# Tuning an Antibody Fv Against a DUF4936 Domain-Containing Protein

The target is a DUF4936 domain-containing protein from an unclassified Betaproteobacterium.

Target sequence: MNYYVYYKLDPQAVLVARSRINELFEKIQQQFGVQGRWMRRRDDPTTYMEVYEGVKDETAFEAVMATEGPAVAPNRRLERFVSA

Starting antibody Fv, VH and VL: VH: EVQLVESGAEVKKPGASVKVSCKASGYTDGYDEIHWVRQAPGQRLEWMGWIYIYSDLKKYSQKFQDRVTITRDTSASTAYMELSSLRSEDTAIYYCARLTYEESQTSGINLYVVRDYWGQGTLVTVSS VL: QSALTQPASVSGSPGQSITISCTGTSSDVEYIGVLSWFQQHPGKAPKLMLYDVKYRASGVSSRFSGSKSGNTASLTISGLQAEDEADYYCSSPTKDSPPVFGGGTKLTVL

Folding the sequences together gives this model.
Amino acid sequence: MNYYVYYKLDPQAVLVARSRINELFEKIQQQFGVQGRWMRRRDDPTTYMEVYEGVKDETAFEAVMATEGPAVAPNRRLERFVSA
Amino acid sequence: EVQLVESGAEVKKPGASVKVSCKASGYTDGYDEIHWVRQAPGQRLEWMGWIYIYSDLKKYSQKFQDRVTITRDTSASTAYMELSSLRSEDTAIYYCARLTYEESQTSGINLYVVRDYWGQGTLVTVSS
Amino acid sequence: QSALTQPASVSGSPGQSITISCTGTSSDVEYIGVLSWFQQHPGKAPKLMLYDVKYRASGVSSRFSGSKSGNTASLTISGLQAEDEADYYCSSPTKDSPPVFGGGTKLTVL
Repeated sequence: MNYYVYYKLDPQAVLVARSRINELFEKIQQQFGVQGRWMRRRDDPTTYMEVYEGVKDETAFEAVMATEGPAVAPNRRLERFVSA
Repeated sequence: EVQLVESGAEVKKPGASVKVSCKASGYTDGYDEIHWVRQAPGQRLEWMGWIYIYSDLKKYSQKFQDRVTITRDTSASTAYMELSSLRSEDTAIYYCARLTYEESQTSGINLYVVRDYWGQGTLVTVSS
Repeated sequence: QSALTQPASVSGSPGQSITISCTGTSSDVEYIGVLSWFQQHPGKAPKLMLYDVKYRASGVSSRFSGSKSGNTASLTISGLQAEDEADYYCSSPTKDSPPVFGGGTKLTVL
């Protein structure tokens, strides 16, 4: 399963979110063997996206995202994608 | 390679305005934020504001918000800081800075590492 | 009023370790976790040494390390060298305003 998680961050919240995204990515790699990516929308720098591809244990991954994700940003939208 | 080149030193009278330019060269995948920081002789660094170079998203420090205007020219990869109603205590070196957040892969983990780039500083002298 | 408090000066001899502290208010606890350290030599622009308390910026020697406890962040320089003589500034965002710098600490290497 491929996960795309997006949200908005005020500029002041970005510094804190960045520290927490590194910690989240370490945990996701350790537990799921998946490499995360963190991206900012070029034309709207308040919009951010986390990308996690090739997740096998969906139930465990989504539980970790629900528990640990809010430390990065509130009001997270999680979308599930498969190869077209 | 990312480089920041600032405009030359300026001498101004009280009540005038100054506009310092900061030309960025090179492109990186990351945040393209230009920060403005000043330092008066023998004083601490002071953060003035920032602008995101690809949009009009910007933030000013409360101390300067009534006198500072930060703008951009995206086609020239240049940011500008204009400080109005100059006083003698505005005599300082004005720096532009760019902080980028670059991916660094370690043991299959993307970590976002910070790298900083600074202009050479622009001396603005305000004297009667 | 945002205040990051640093000692005015610290000194050490070549080869020693020294620590520079940066203390915020109790309302700054969340933002101490994203504190940065900058080095500035006379007449030069600042250079980022550490970000997010403990992570070294690109190209920074492993002699530079960082930690925090409560509202206090610490920069530790081991194996002091003459080129470490500089001003050191901590900087962090605040809850309601843009980032601020501490007052700076002058490091003298004797």

Every structure and every statement about binding below was computed from predicted models; nothing was measured at the bench. Residues are numbered sequentially along each chain, not by an antibody numbering scheme.

## VH Y101D

In terms of binding, Y101D in VH was predicted to be an improvement over the running best, which at this point was the starting design. Position 101 lies in CDR-H3. Tyr101 had packed against the target's Arg18 and hydrogen-bonded to it. Asp101 kept the packing and replaced the hydrogen bond with a salt bridge. A likely reason is charge: an acid suits a basic arginine. In VL, Asp52 and Tyr55 gained contacts with the target's Ser19, while some packing on Val16 and Leu15 was lost. Y101D was carried forward.

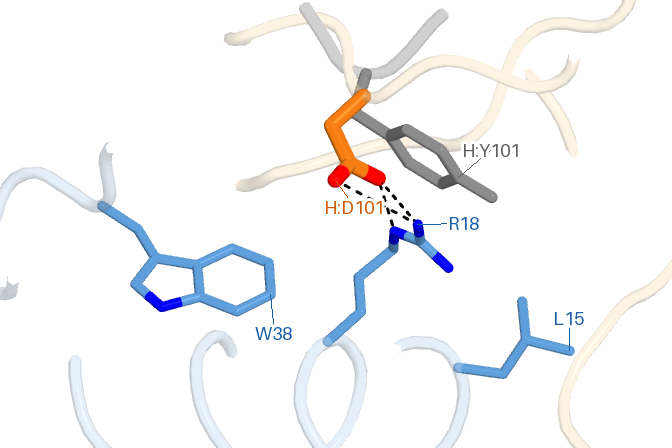
VH Y101D with the target's Leu15, Arg18 and Trp38; the old side chain is gray, the new one orange and the target's residues blue. Dashes in these pictures mark polar contacts in a single prediction; only those that persist from model to model count as bonds in the text.

## VH Y112W

Within the binder, the Y112W change in VH was predicted to decrease affinity for the target, and by a large margin. Tyr112, also in CDR-H3, had packed on the target's Phe25 and Trp38. Its side chain hydrogen-bonded to the backbone of Trp38, and its own backbone hydrogen-bonded to Asn22. No dependable position could be modelled for Trp112, so none of these contacts could be counted on. Tryptophan is larger than tyrosine, and the extra bulk may not have fitted. The running best stayed the Y101D design.

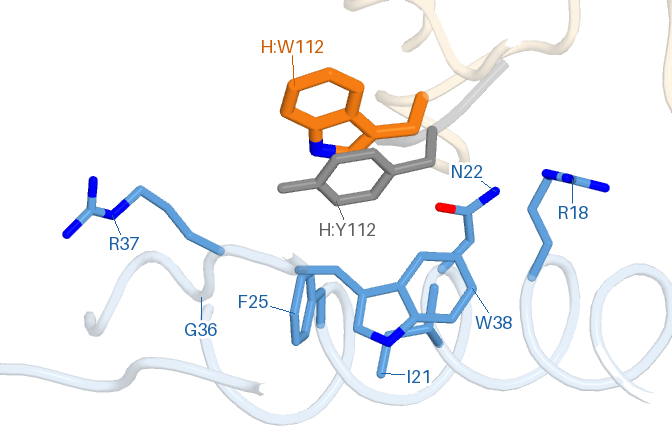
VH Y112W, laid onto the earlier design's pose, with the target's Arg18, Ile21, Asn22, Phe25, Gly36, Arg37 and Trp38.

## VH G108Y and N110G

Provided G108Y and N110G were both present in VH, the binder's hold on the target was predicted to loosen, a plain loss but not an extreme one. Both positions are in CDR-H3. Asn110 had packed on the target's Gln35 and hydrogen-bonded to it and to the backbone of Gly36. Gly110 has no side chain to do this and made only slight contact with Gln35, as did Tyr108. The whole binder also shifted: VL Asp52 gained a salt bridge with Arg18, but VH Trp50, Asp101 and Ile109 each lost packing. Losing the asparagine side chain probably contributed, though the two substitutions cannot be separated. Neither was kept.

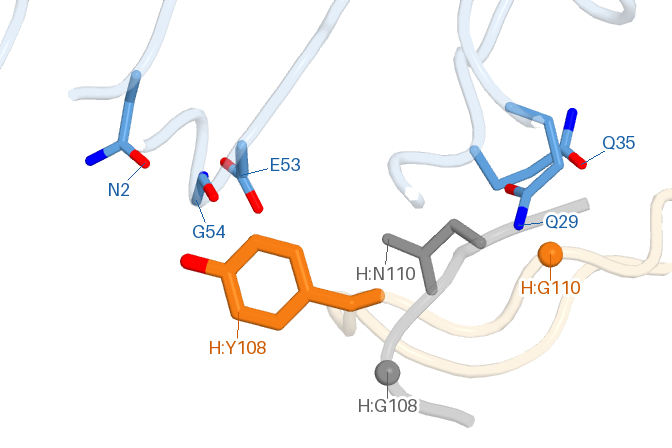
VH G108Y and N110G, with the old binder laid onto the new pose, and the target's Asn2, Gln29, Gln35, Glu53 and Gly54.

## VH D101F

Consider D101F in VH. Relative to the running best, the affinity of this binder for the target was predicted to be raised, and greatly. Asp101 had held Arg18 through packing and a salt bridge. Phe101 gave up that charge pairing and packed on the target's Val14, Leu15, Arg18 and Trp38. The likely gain is hydrophobic: a large nonpolar ring against largely nonpolar neighbors. Arg18 did not go without an acid, because VL Asp52 now formed a salt bridge with it. VH Tyr112 also added packing on Ile21 and a backbone hydrogen bond to Arg18. This design became the running best.

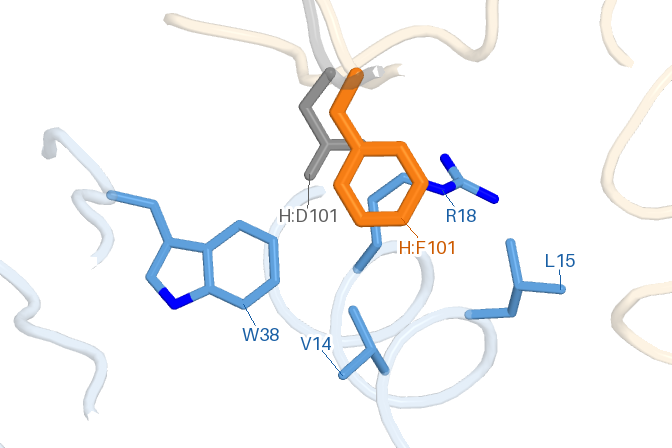
VH D101F with the target's Val14, Leu15, Arg18 and Trp38.

## VH Y112W, with Phe101 in place

Binding to the target was what was examined for the Y112W variant, now built on the Phe101 design, and the predicted result was a large loss relative to the running best. Tyr112 had more to lose here: it packed on the target's Arg18, Ile21, Phe25 and Trp38, with hydrogen bonds from its backbone to Arg18 and Asn22 and from its side chain to the backbone of Trp38. Once again Trp112 could not be placed dependably. Its greater size remains a plausible explanation. Tyr112 was retained.

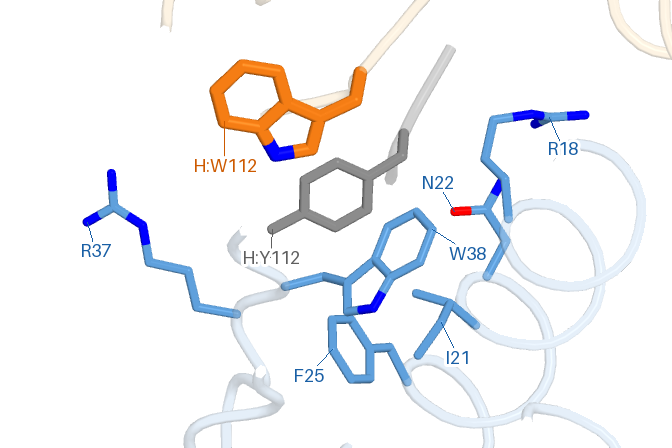
VH Y112W, laid onto the earlier design's pose, with the target's Arg18, Ile21, Asn22, Phe25, Arg37 and Trp38.

## VH Y112F and VL D52N

In terms of binding, Y112F in VH combined with D52N in VL was predicted to be a large step backward from the running best. Phenylalanine keeps tyrosine's ring but cannot make its side-chain hydrogen bond to the backbone of Trp38. Asparagine, in CDR-L2, is neutral and cannot form the salt bridge that Asp52 made with the target's Arg18. Neither new residue had a trustworthy modelled position. Either loss could have mattered, and this design does not say which did. Both substitutions were dropped.

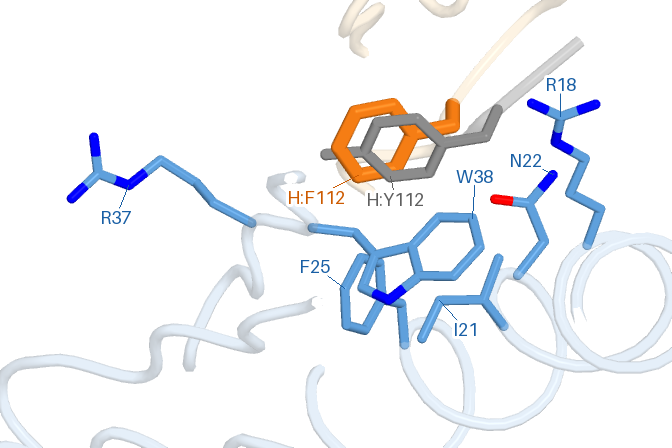
VH Y112F with the target's Arg18, Ile21, Asn22, Phe25, Arg37 and Trp38.

## VH Y52H and N110S

Within the binder, the Y52H and N110S changes in VH were together predicted to decrease affinity for the target greatly. Tyr52, in CDR-H2, had packed on the target's Pro11. Asn110 had packed on and hydrogen-bonded to Gln35, and bonded to the backbone of Gly36. Neither His52 nor Ser110 settled into a reliable position. Serine is polar but shorter than asparagine, so it may not have reached the same partners. That is only a partial account, since both positions changed at once. The running best was unchanged.

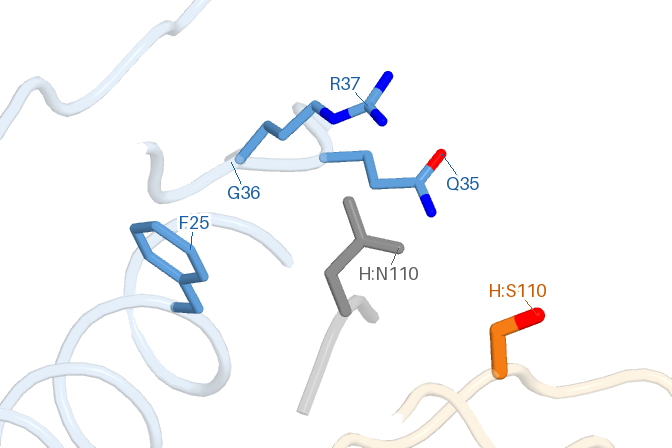
VH N110S, laid onto the earlier design's pose, with the target's Phe25, Gln35, Gly36 and Arg37.

## VH L111W

Provided L111W was present in VH, the binder's hold on the target was predicted to loosen greatly. Leu111, in CDR-H3, had packed on the target's Asn22. Trp111 packed on Gln35 instead, and VH Tyr54 picked up contact with Arg42. The much larger side chain appears to have been poorly accommodated beside Asn22, although the contacts alone do not account for so large a drop. Leu111 stayed.

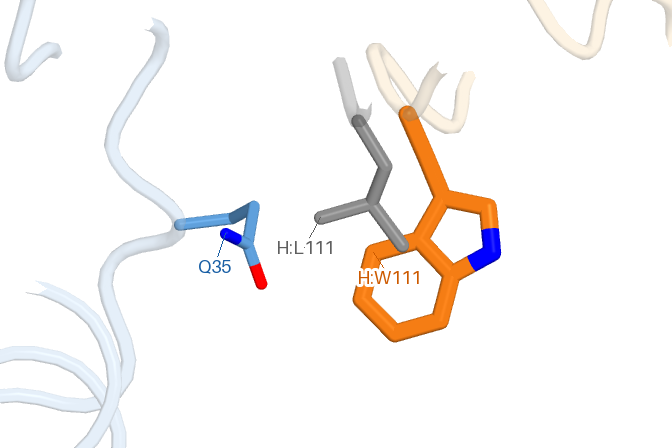
VH L111W, with the old binder laid onto the new pose, and the target's Gln35.

## VH Y31Q

Consider Y31Q in VH. Relative to the running best, the affinity of this binder for the target was predicted to be neither raised nor lowered. Tyr31, in CDR-H1, had made only marginal contact with the target's Arg40, and Gln31 did the same. With so little at stake, a change from aromatic to polar probably had little to disturb. VH Tyr54 gained packing on Arg42, with no visible benefit. The substitution was not carried forward.

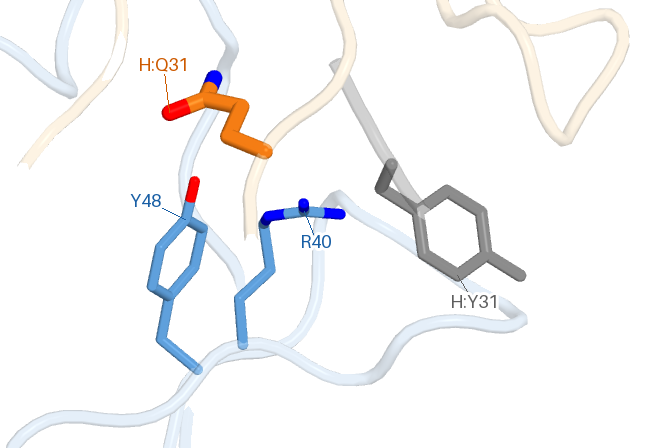
VH Y31Q, with the old binder laid onto the new pose, and the target's Arg40 and Tyr48.

## VL D52A

Binding to the target was what was examined for the D52A variant in VL, and the predicted result was a large loss relative to the running best. Asp52 had formed a salt bridge with the target's Arg18. Alanine is small and uncharged, so it cannot replace that interaction, and its position was not modelled dependably. Because this was the only substitution, the loss can be assigned to it: removing the acid was enough. Asp52 was kept.

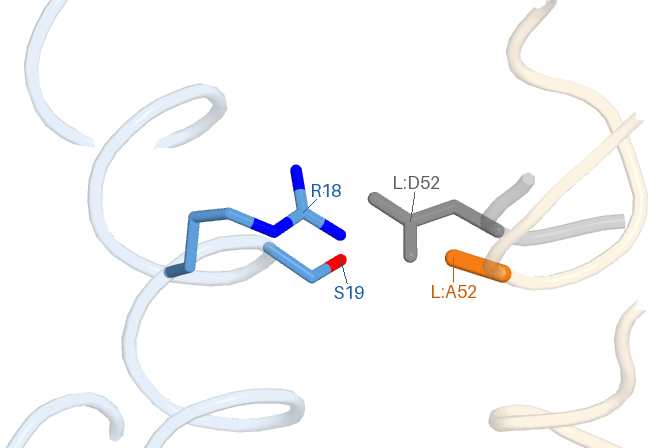
VL D52A, laid onto the earlier design's pose, with the target's Arg18 and Ser19.

## VH Y112M

In terms of binding, Y112M in VH was predicted to be a large step backward from the running best. Met112 kept the packing on the target's Trp38 and the backbone hydrogen bond to Asn22. It lost the packing on Arg18, Ile21 and Phe25, the backbone hydrogen bond to Arg18, and the side-chain hydrogen bond to the backbone of Trp38. Methionine is nonpolar and not aromatic, so it probably could not stand in for tyrosine's mixed role. The running best kept Tyr112.

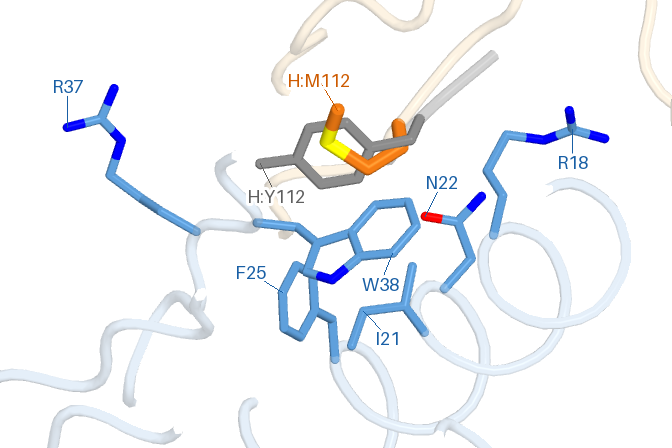
VH Y112M with the target's Arg18, Ile21, Asn22, Phe25, Arg37 and Trp38.

## VH G108L

Within the binder, the G108L change in VH was predicted to decrease affinity for the target greatly. Gly108 had only brushed the target's Gln29 and Gln35. Leu108 packed on Gln29, and VH Tyr54 gained packing on Arg42. The variant therefore gained contacts yet fared much worse, which the contacts do not explain. One possibility is that CDR-H3 needed glycine's small size here. Gly108 was retained.

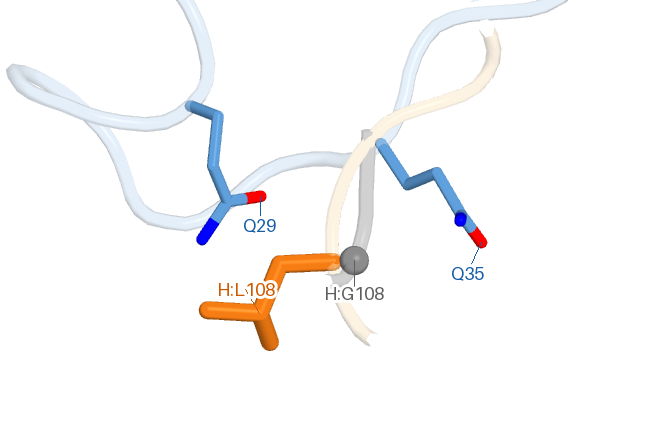
VH G108L with the target's Gln29 and Gln35.

## VH F101D and Y112V

Provided F101D and Y112V were both present in VH, the binder's hold on the target was predicted to loosen greatly. Asp101 regained a salt bridge with the target's Arg18 but lost Phe101's packing on Val14, Leu15 and Trp38. VL Asp52 lost its own salt bridge with Arg18. Val112 still packed on Ile21 and Trp38, but not on Arg18 or Phe25, and it had no side-chain hydrogen bond. Less nonpolar and aromatic contact is a reasonable explanation, with the share of each substitution unknown. Neither was kept.

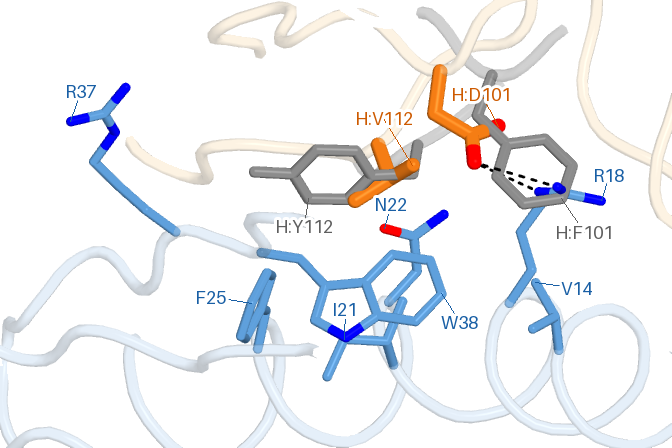
VH F101D and Y112V with the target's Val14, Arg18, Ile21, Asn22, Phe25, Arg37 and Trp38.

## VH Y112F

Consider Y112F in VH, this time alone. Relative to the running best, the affinity of this binder for the target was predicted to be greatly lowered. Phe112 had no dependable modelled position. Since phenylalanine is nearly tyrosine without its polar group, the loss of the side-chain hydrogen bond to the backbone of the target's Trp38 is the likeliest cause. An aromatic ring alone was evidently not enough. Tyr112 remained.

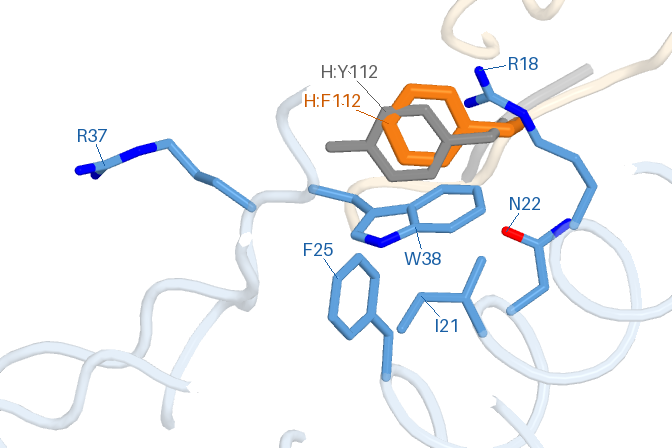
VH Y112F with the target's Arg18, Ile21, Asn22, Phe25, Arg37 and Trp38.

## VH D29L

Binding to the target was what was examined for the D29L variant in VH, and the predicted result was a large loss relative to the running best. Neither Asp29, in CDR-H1, nor Leu29 held a steady contact with the target. The differences appeared elsewhere: VH Phe101 lost packing on Leu15 and Trp38, and Ile109 lost packing on Phe25. Tyr54 gained contacts with Arg42 and Asp43, without compensating. The substitution replaced a charged residue with a nonpolar one, but the contacts do not show how that disturbed CDR-H3. Asp29 was kept.

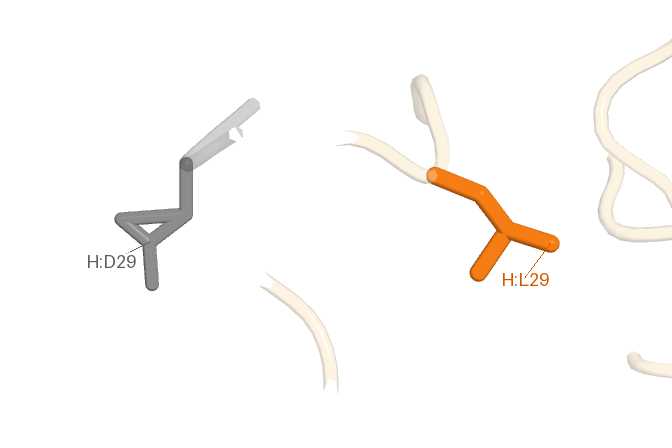
VH D29L, with the old binder laid onto the new pose; no target residue is close enough to be drawn.

## VH Y52T and VL G33S

In terms of binding, Y52T in VH combined with G33S in VL was predicted to be an improvement over the running best. Thr52 gave up Tyr52's packing on the target's Pro11 and made no steady contact of its own. Ser33, in CDR-L1, hydrogen-bonded to Arg20, where Gly33 had made no steady contact. In VH, the backbone of Asp29 hydrogen-bonded to Arg40, and Tyr54 packed on Arg40 and Pro45. The added polar contact from serine may have helped, but the two substitutions were not tested apart. Both were carried forward.

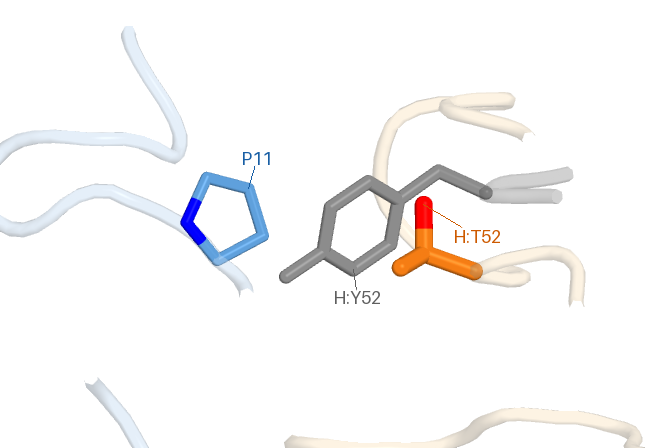
VH Y52T with the target's Pro11.

## The final design

This last design was the overall best, predicted to bind far better than the start. It differs by Y101F and Y52T in VH and G33S in VL.

Final antibody Fv, VH and VL: VH: EVQLVESGAEVKKPGASVKVSCKASGYTDGYDEIHWVRQAPGQRLEWMGWITIYSDLKKYSQKFQDRVTITRDTSASTAYMELSSLRSEDTAIYYCARLTFEESQTSGINLYVVRDYWGQGTLVTVSS VL: QSALTQPASVSGSPGQSITISCTGTSSDVEYISVLSWFQQHPGKAPKLMLYDVKYRASGVSSRFSGSKSGNTASLTISGLQAEDEADYYCSSPTKDSPPVFGGGTKLTVL

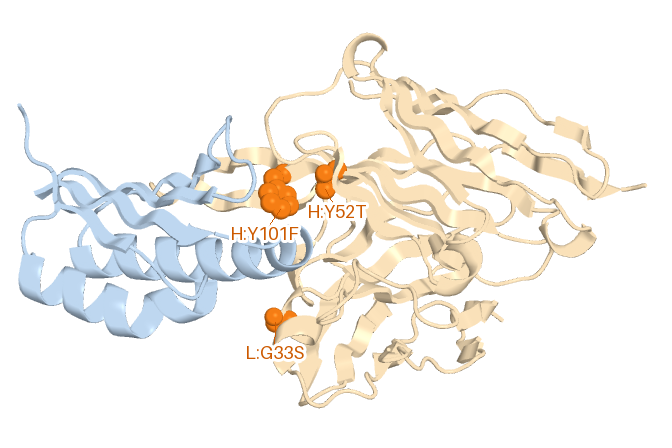
The whole final complex, with the target pale blue, the binder pale orange, and the side chains that differ from the start shown as orange spheres.

## What this target wants from a binder

The predictions favor a CDR-H3 that covers the target's Arg18 and its nonpolar surroundings. VH 112 should be tyrosine: tryptophan, phenylalanine and methionine each fared much worse alone, as did valine alongside F101D. The position seems to need both an aromatic ring and a polar group. At VH 101, aspartate was favored over tyrosine, and phenylalanine over aspartate, so a nonpolar ring facing Val14, Leu15 and Trp38 looks best.

Arg18 also wants an acid, best supplied by VL Asp52. Replacing that residue with alanine was costly by itself.

Around these anchors, the predictions favor keeping VH Gly108, Leu111 and Asp29, since a bulky or nonpolar replacement at each was strongly disfavored. VH Asn110 probably matters for its polar contacts with Gln35 and Gly36, but it was only ever changed alongside another residue. VH 31 tolerated glutamine. Threonine at VH 52 and serine at VL 33 were favored as a pair, with their separate contributions unresolved.

What to avoid, then, is extra bulk in CDR-H3 at 108, 111 or 112, the loss of tyrosine's polar group at 112, and the loss of the acid facing Arg18. New contacts at the edge, such as Tyr54 on Arg42, did not make up for damage at the center.